A methionine sits at the centre of this site, in a loop rich in other methionines and glycines. Its side chain is long, flexible and greasy, yet acidic residues stand close by in sequence, so a binder here has to satisfy both oil and charge. The target is a DUF411 domain-containing protein from Gammaproteobacteria, and the sequence shown may be one domain of it: MLQQLRFSLPLILALLATSATADTLIRVSKSPTCGCCTEWVEHLRDKGFEVEARNRNDMHTVKAALGIAPRYASCHTATVGDYVIEGHVPAADVKRLLAEKPDALGLTVPGMPVGSPGMEMGDRVDNYSVLLLKRNGSSEVFSRHPQNDTHSH

The binder is a nanobody, and this is the starting sequence: QVQLVESGGGPVEAGGSLRLSCAASGRTFDIFLMAWFRQAPGKEREFLSVLMWDSGATSIADSVKGRFTMSRDPAKITVYLQMNGLKPEDTAVYYCAARGPGRRKKSKDPEYYDDWGQGTQVTVSS

Computed backbone of the complex, before any changes:
């Protein structure tokens, strides 16, 4: 009885799963002519997120208002709940962020790495990291991509 | 809509080099990807390379990697295919293609390109 209850406590995965799949609106700011930004929005929608995209002519102002330092910047900026999502962050990492709820500003993929979501072209896949942006202005690796290092050249 | 004009094809001896050009005009602000394909007699169109206009990044098909490179001139709204070490099996009509952003991220599939040039013939003699 007691040992069965201990074994059943790890199956509270249902609580973690429900948190990871919560229907949370993502609000994206992008320039009107950003093609890779549009591709990223479609990636999120294909993965089950509800996304509102808004064209802006002042992306540097948007990033500054959200506390995104230039070294962490990408072509588009999104919010989900209280988190910032900067650039071509994979949907799986957004889901992980929302499940784990770290005390952080959010996530970034700086720049536009080839092979990241919305940057797919041919068979080329570059290495990149998703960074967790901390409130003190530092960062740490949240995930590394690709998860197999077969196309890192 | 974008108009594409290829040039630089012609006869070349095996082991030689050619540089193809593709100049874009019209609604060029809609360009997201530009690509090179080729079609040999009796074969389907083969993907060779793609360039993302926003970043200038390129990807080259494995079958021609090391021999072919793609580049652009943003001022002329032109992409290039540099072809080195040409072989008789490279004989084909070479096509430039362009697409805007949108759904279906299949940059190797000819069906997903909106605009095509008329093609330029490359003939490699032995």
């Amino acid at each position: 009885m007691l040992q069965q209850l201990r074994f059943s406590l790890p199956l509270i995965l249902a609580l973690l799963a429900t948190s990871a799949t919560a229907d949370t609106l993502i609000r994206v700011s992008k320039s009107p002519t950003c093609g890779c930004c549009t591709e990223w929005v479609e990636h999120l929608r294909d993965k089950g997120f509800e996304v509102e995209a808004r064209n802006r002519n002042d992306m540097h102002t948007v990033k500054a208002a959200l506390g995104i330092a230039p070294r962490y910047a990408s072509c588009h900026t999104a919010t989900v709940g209280d988190y910032v999502i900067e650039g071509h962050v994979p949907a799986a990492d957004v889901k992980r962020l929302l499940a784990e709820k770290p005390d952080a500003l959010g996530l970034t993929v700086p720049g536009m790495p080839v092979g990241s979501p919305g940057m797919e072209m041919g068979d080329r896949v570059d290495n990149y990291s998703v960074l967790l942006l901390k409130r003190n202005g530092s960062s740490e690796v949240f995930s590394r991509h690709p998860q197999n290092d077969t196309h890192s050249h | 809509q974008v108009q594409l004009v290829e040039s630089g094809g012609g006869p070349v001896e095996a082991g030689g080099s050619l540089r193809l050009s593709c100049a874009a005009s019209g609604r060029t602000f809609d360009i997201f990807l530009m690509a090179w394909f080729r079609q040999a007699p009796g074969k389907e169109r083969e993907f060779l390379s793609v360039l993302m206009w926003d970043s200038g990044a390129t990807s080259i098909a494995d079958s021609v990697k090391g021999r072919f490179t793609m580049s652009r001139d943003p001022a002329k709204i032109t992409v290039y295919l540099q072809m080195n070490g040409l072989k008789p099996e490279d004989t084909a009509v070479y096509y430039c293609a362009a697409r805007g952003p949108g759904r279906r991220k299949k940059s190797k599939d000819p069906e997903y390109y909106d605009d095509w040039g008329q093609g330029t013939q490359v003939t490699v003699s032995s």

Numbering is sequential along each chain, not an antibody numbering scheme. Every structure here is modelled, and every change in binding is a computer's estimate from those modelled interfaces; none of it has been measured.

The central methionine is M121. Around it lie M119, E120, G122, D123 and R124, with M112 and V114 earlier in the same stretch. The other half of the site is a loop running into a helix: T33 and C34, then G35, C36, T38, E39 and E42. In the starting model, the binder's CDR2 covers the methionine loop through V50, M52, A57 and S59, while its D54 reaches back to G35. CDR1 supplies F32, which rests against G35, C36 and E39. CDR3 brings positive charge: R99 pairs with E39, K105 with E120 and K108 with D123.

The first variant is G102K, in CDR3, and it scores below the starting design, which remains the incumbent. G102 forms a hydrogen bond to the target's E39 through its own backbone, and K102 keeps that bond. The added positive charge near an acidic residue brings no predicted gain. Perhaps the long side chain is simply hard to accommodate where glycine had none.

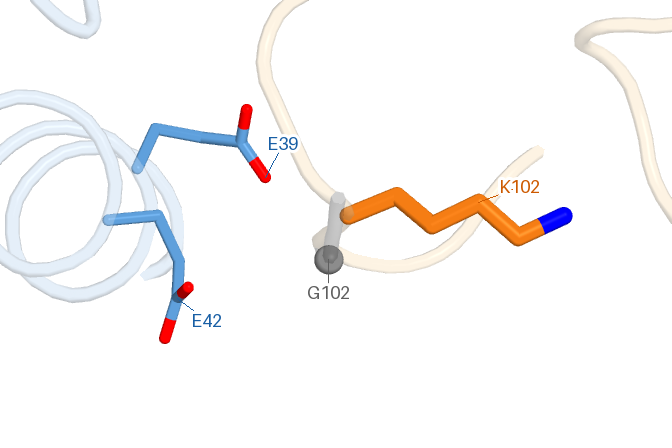
Close-up of G102K, with the old side chain in gray, the new one in orange and the target's E39 and E42 in blue. Only one of the repeated predictions is pictured each time, with dashes for its possible hydrogen bonds; the text goes by what most predictions agree on, which may be fewer bonds.

Next comes K108S, also in CDR3, and it ranks level with the incumbent, which is kept. K108 lies against G122 and D123 and forms a salt bridge with D123. S108 is too short and uncharged to replace that, and it makes no lasting contact with the target, although the binder's S59 now touches R124. The score hardly registers the loss, possibly because other lysines in this loop still offer positive charge to the acidic patch.

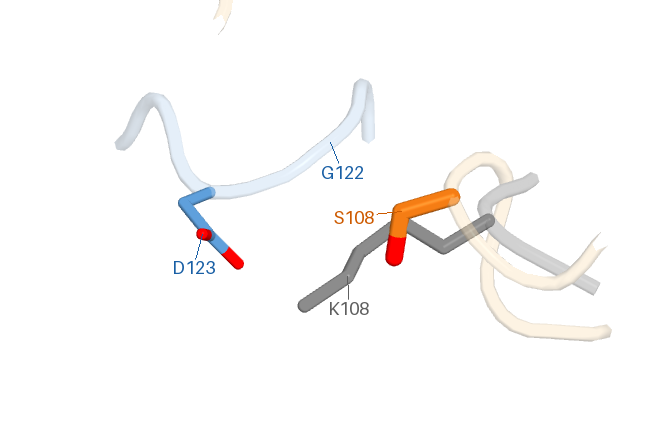
Close-up of K108S, with the target's G122 and D123.

In CDR2, the replacement S59G is far inferior by the score, and the incumbent stands. The side chain of S59 hydrogen-bonds to the backbone of M121 and also rests against that residue. Glycine has no side chain to do either job, and the model cannot place the variant with confidence. Losing the hydroxyl is the likely cause, though without a reliable pose the details stay open.

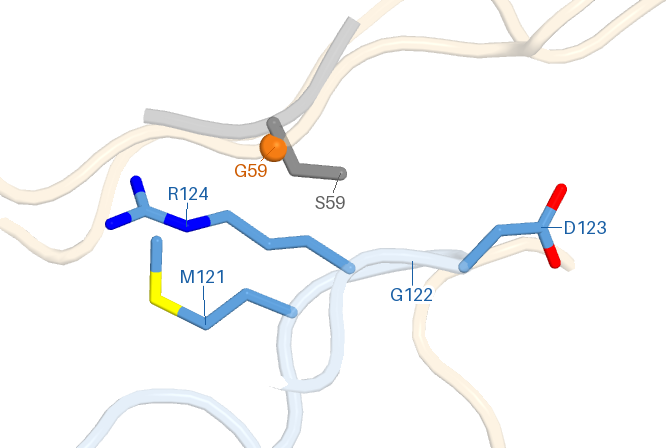
Close-up of S59G, with the target's M121, G122, D123 and R124.

S107Y, in CDR3, ranks much lower than the incumbent and is not carried forward. The side chain of S107 hydrogen-bonds to the backbone of G122; Y107 instead lies against M121 and G122. Other binder residues shift as well: V50 loses M121, S59 loses its hydrogen bond there, and K108 comes away from G122, while D54 gains contact with C34 and C36. The bulk of tyrosine probably disturbs its neighbours more than its own new contacts repay.

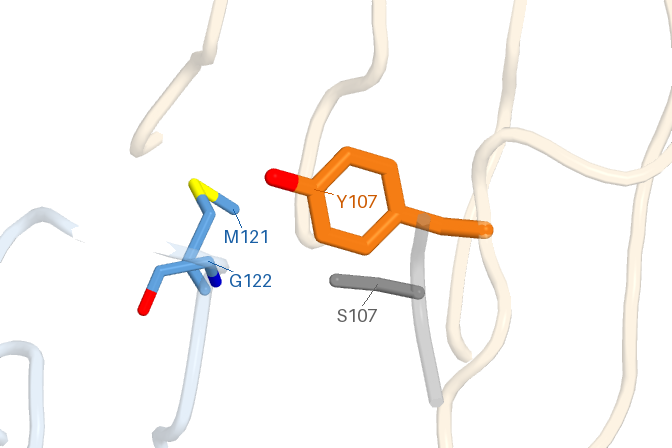
Close-up of S107Y, with the target's M121 and G122.

For V50D, in CDR2, the predicted effect is negative, and the incumbent is unchanged. V50 is a greasy residue lying against M121, and D50 still touches that methionine. Around it, S59 loses both its hydrogen bond and its packing at M121, and P101 leaves G35, while D54 reaches C36 and S55 reaches M112. A charged carboxylate is a plausible mismatch for methionine's nonpolar side chain.

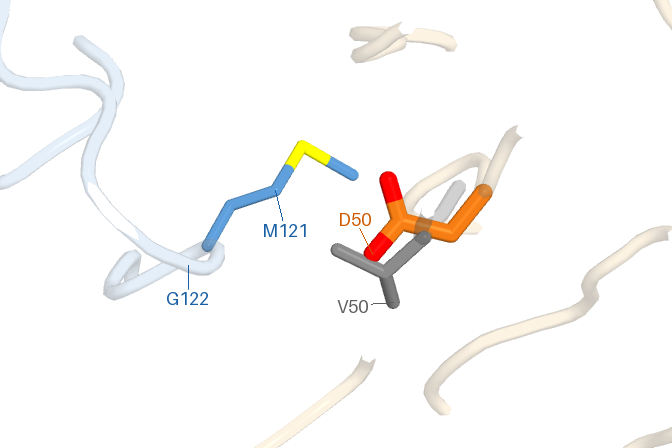
Close-up of V50D, with the target's M121 and G122.

M52E, two positions along in CDR2, also scores below the incumbent, so M52 stays. M52 nestles against M119 and M121, and E52 occupies the same place with the same two partners. S55 picks up M112 and R104 picks up H43, but these additions do not rescue the score. The new negative charge finds no opposite charge among its contacts, which may be why it is disfavoured.

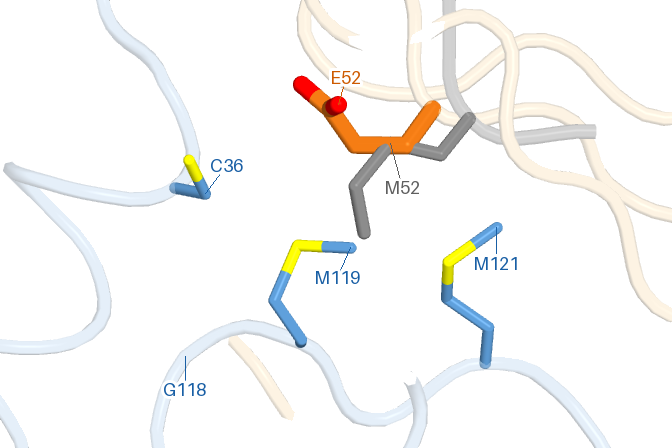
Close-up of M52E, with the target's C36, G118, M119 and M121.

The replacement Y112D, near the end of CDR3, is superior by the score, and it becomes the incumbent. Neither Y112 nor D112 makes a lasting contact with the target, so the interface does not explain the gain. An effect within the binder is possible, since aspartate puts a negative charge in a loop crowded with arginines and lysines, but nothing in the contacts tests that idea.

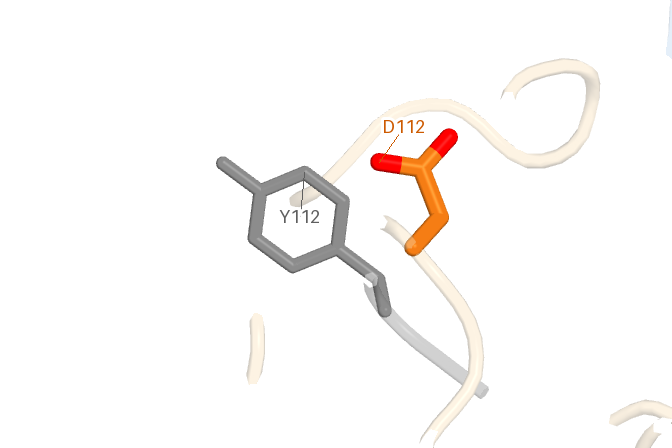
Close-up of Y112D, with no target residue close enough to be drawn.

With D112 in place, M52N returns to the middle of CDR2 and ranks higher than the incumbent, so it too is carried forward. N52 remains against M119 and M121, just as M52 was, and R103 gains a backbone hydrogen bond to E42. Asparagine is polar but uncharged. Set beside the glutamate variant, this suggests that the position accepts polarity and resists negative charge, though the two were scored in different backgrounds.

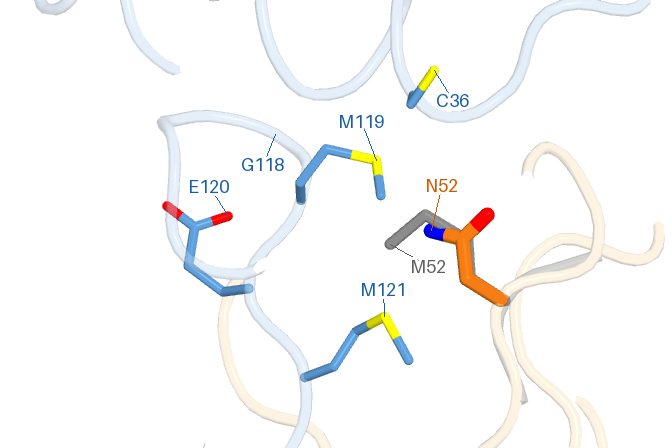
Close-up of M52N, with the target's C36, G118, M119, E120 and M121.

A57M, at the far side of CDR2, scores below the incumbent, which now carries D112 and N52 and stays as it is. A57 is a small residue resting on M121. M57 keeps that contact and adds V114, and F47 touches G122, but P101 comes away from E39 and R103 loses its hydrogen bond to E42. More greasy surface is not enough here; the larger side chain may fit poorly where alanine sat easily.

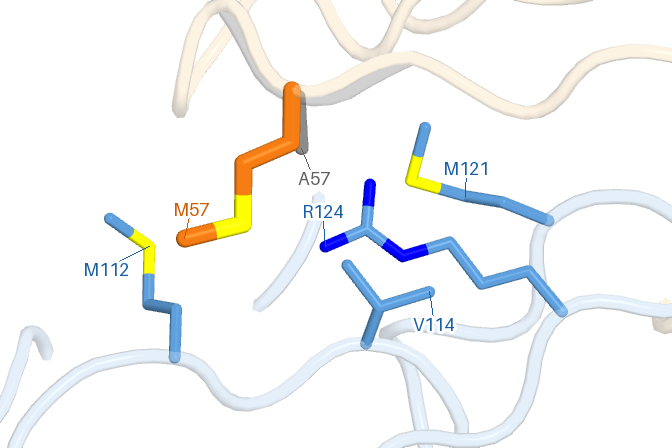
Close-up of A57M, with the target's M112, V114, M121 and R124.

At position 50, V50I gives a positive predicted effect and joins the incumbent. I50 holds the same place against M121 as V50 did, with one more carbon of nonpolar side chain. K106 gains a backbone-to-backbone hydrogen bond with G122, while S107 loses its bond to that residue, P101 leaves E39 and R103 leaves E42. Slightly more greasy bulk beside the methionine is a reasonable explanation, and it agrees with the poorer result for aspartate here.

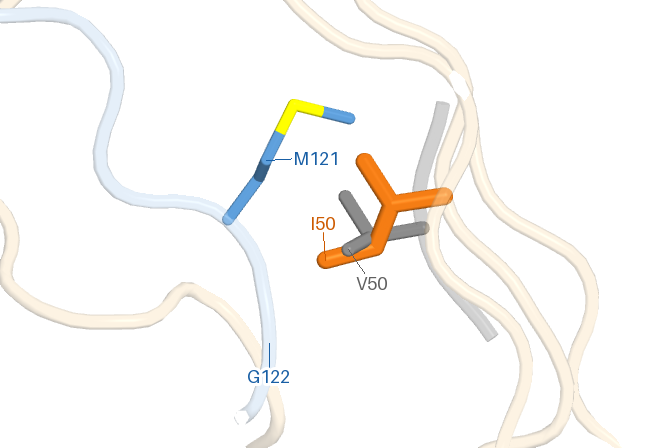
Close-up of V50I, with the target's M121 and G122.

G100L, in CDR3, is inferior by the score, and the incumbent, now with I50, N52 and D112, holds. G100 makes no lasting contact with the target, and neither does L100. The contacts therefore give no reason for the drop. One possibility is that the loop depends on glycine's freedom to adopt shapes that leucine cannot.

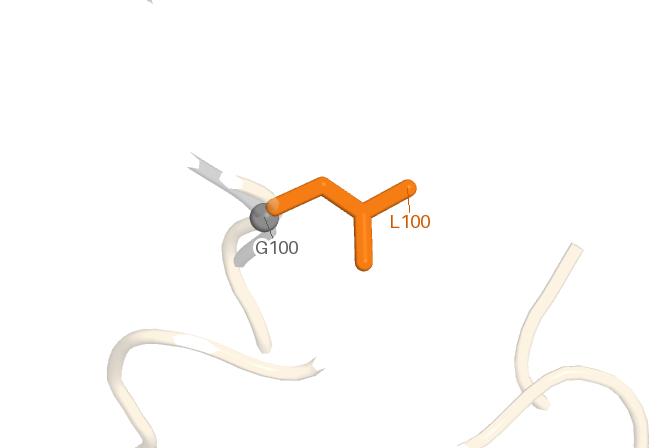
Close-up of G100L, with no target residue close enough to be drawn.

The CDR2 variant D54G ranks below the incumbent, and D54 is retained. In the current model, the side chain of D54 hydrogen-bonds to the backbone of G35 and C36 and lies against C36. G54 makes no lasting contact. Here the explanation is fairly direct: glycine lacks the polar group that ties CDR2 to the start of the target's helix.

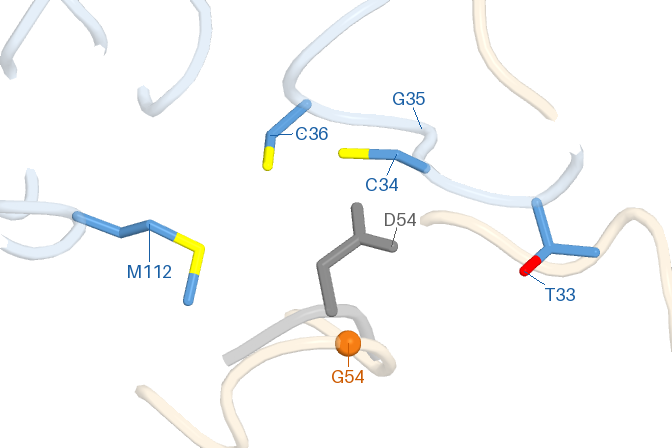
Close-up of D54G, with the target's T33, C34, G35, C36 and M112.

G102Y brings a second replacement to this CDR3 glycine, and the predicted effect is strongly negative, leaving the incumbent in place. As with lysine, the backbone hydrogen bond to E39 survives. This time, however, R99 loses its salt bridge with the same glutamate. Both larger side chains score worse at this position, which points to size as the likely problem, whether or not the side chain is charged.

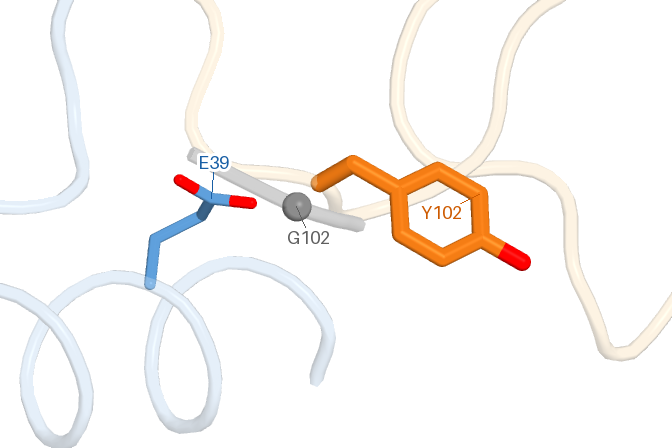
Close-up of G102Y, with the target's E39.

E111D, beside D112 in CDR3, makes no clear difference to the score, and the incumbent is kept. Neither E111 nor D111 has a lasting contact with the target, though P101 gains one with E39. The replacement shortens the side chain but preserves its negative charge, so a near-neutral result is unsurprising.

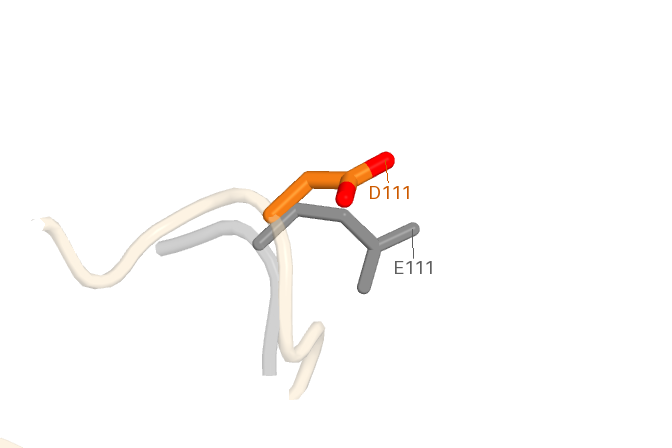
Close-up of E111D, with no target residue close enough to be drawn.

L51R, in CDR2 between I50 and N52, scores lower than the incumbent and goes no further. L51 only grazes M121, and R51 does the same, so the interface offers little explanation. Exchanging a greasy side chain for a long charged one could upset the binder's own packing, but that is a guess.

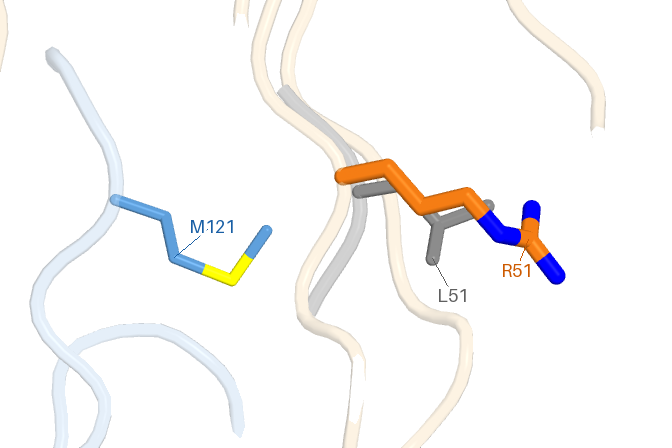
Close-up of L51R, with the target's M121.

S55G, also in CDR2, falls far below the incumbent by the score, and S55 remains. In the incumbent, S55 rests against M112. G55 has no side chain to make that contact, and the model gives no dependable placement for the variant. The lost side chain may matter, or glycine may loosen the loop; the prediction cannot separate the two.

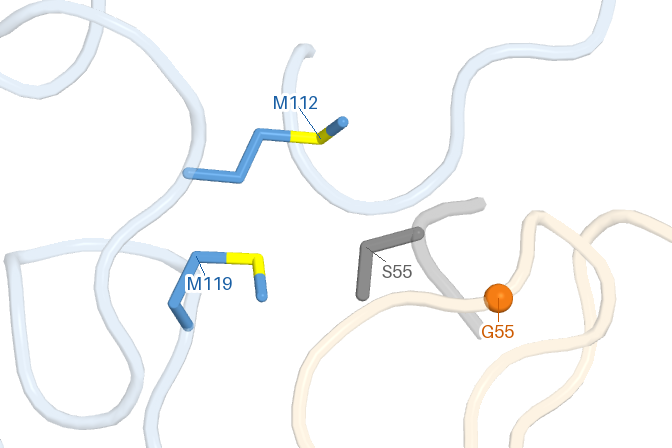
Close-up of S55G, with the variant laid onto the earlier design's pose and the target's M112 and M119 drawn.

Last is R99H, in CDR3, which is much inferior by the score, so the incumbent stands. R99 forms a salt bridge with E39, whereas H99 makes no lasting contact. The backbone bond between K106 and G122 disappears too. Histidine is shorter than arginine and mostly uncharged at neutral pH, so the loss of a dependable positive charge opposite E39 is the natural inference.

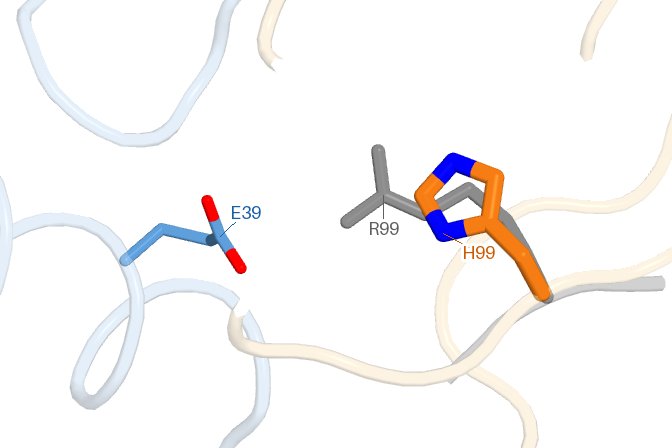
Close-up of R99H, with the target's E39.

The overall best is therefore the starting design with V50I, M52N and Y112D, and it scores far above that start: QVQLVESGGGPVEAGGSLRLSCAASGRTFDIFLMAWFRQAPGKEREFLSILNWDSGATSIADSVKGRFTMSRDPAKITVYLQMNGLKPEDTAVYYCAARGPGRRKKSKDPEDYDDWGQGTQVTVSS

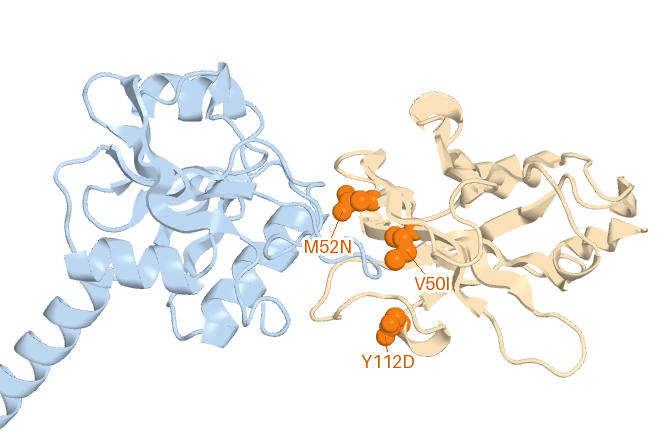
The whole final complex, with the target in pale blue, the binder in pale orange and the side chains that differ from the start as orange spheres.

In this final model, K106 takes a larger part than at the start, touching G122 and pairing with D123 alongside K108.

What this target wants, as far as the predictions favor anything, is a CDR2 fitted to the methionine loop and a CDR3 that brings positive charge to the acids. Against M121, position 50 favors a nonpolar side chain, with isoleucine ahead of valine and aspartate behind it. Position 52, between M119 and M121, favors neutral asparagine over methionine, while glutamate does worse than methionine. Position 57 favors small alanine over methionine, even though the larger residue touches more of the target.

The polar anchors deserve equal care. D54 should keep a side chain that can hydrogen-bond to the backbone of G35 and C36. S59 and S55 should keep theirs, at M121 and M112 respectively; only glycine was modelled at either position, so other side chains remain open. R99 should keep a full positive charge facing E39. K108 looks more expendable, at least while neighbouring lysines remain.

In CDR3, the predictions favor glycine at 102, where the backbone serves E39 and both larger residues score worse, and glycine at 100, for reasons the contacts do not show. Position 107 favors small serine over bulky tyrosine. Its hydrogen bond to G122 seems less essential, since the better-scoring V50I variant lacks it. Aspartate at 112 helps without touching the target, a reminder that a residue outside the interface can still move the score.

The things to avoid are negative charge against the methionines, bulk where glycine, alanine or serine fits closely, and glycine where a side chain holds the target. More contacts alone are a poor guide: several variants gain them and still score worse.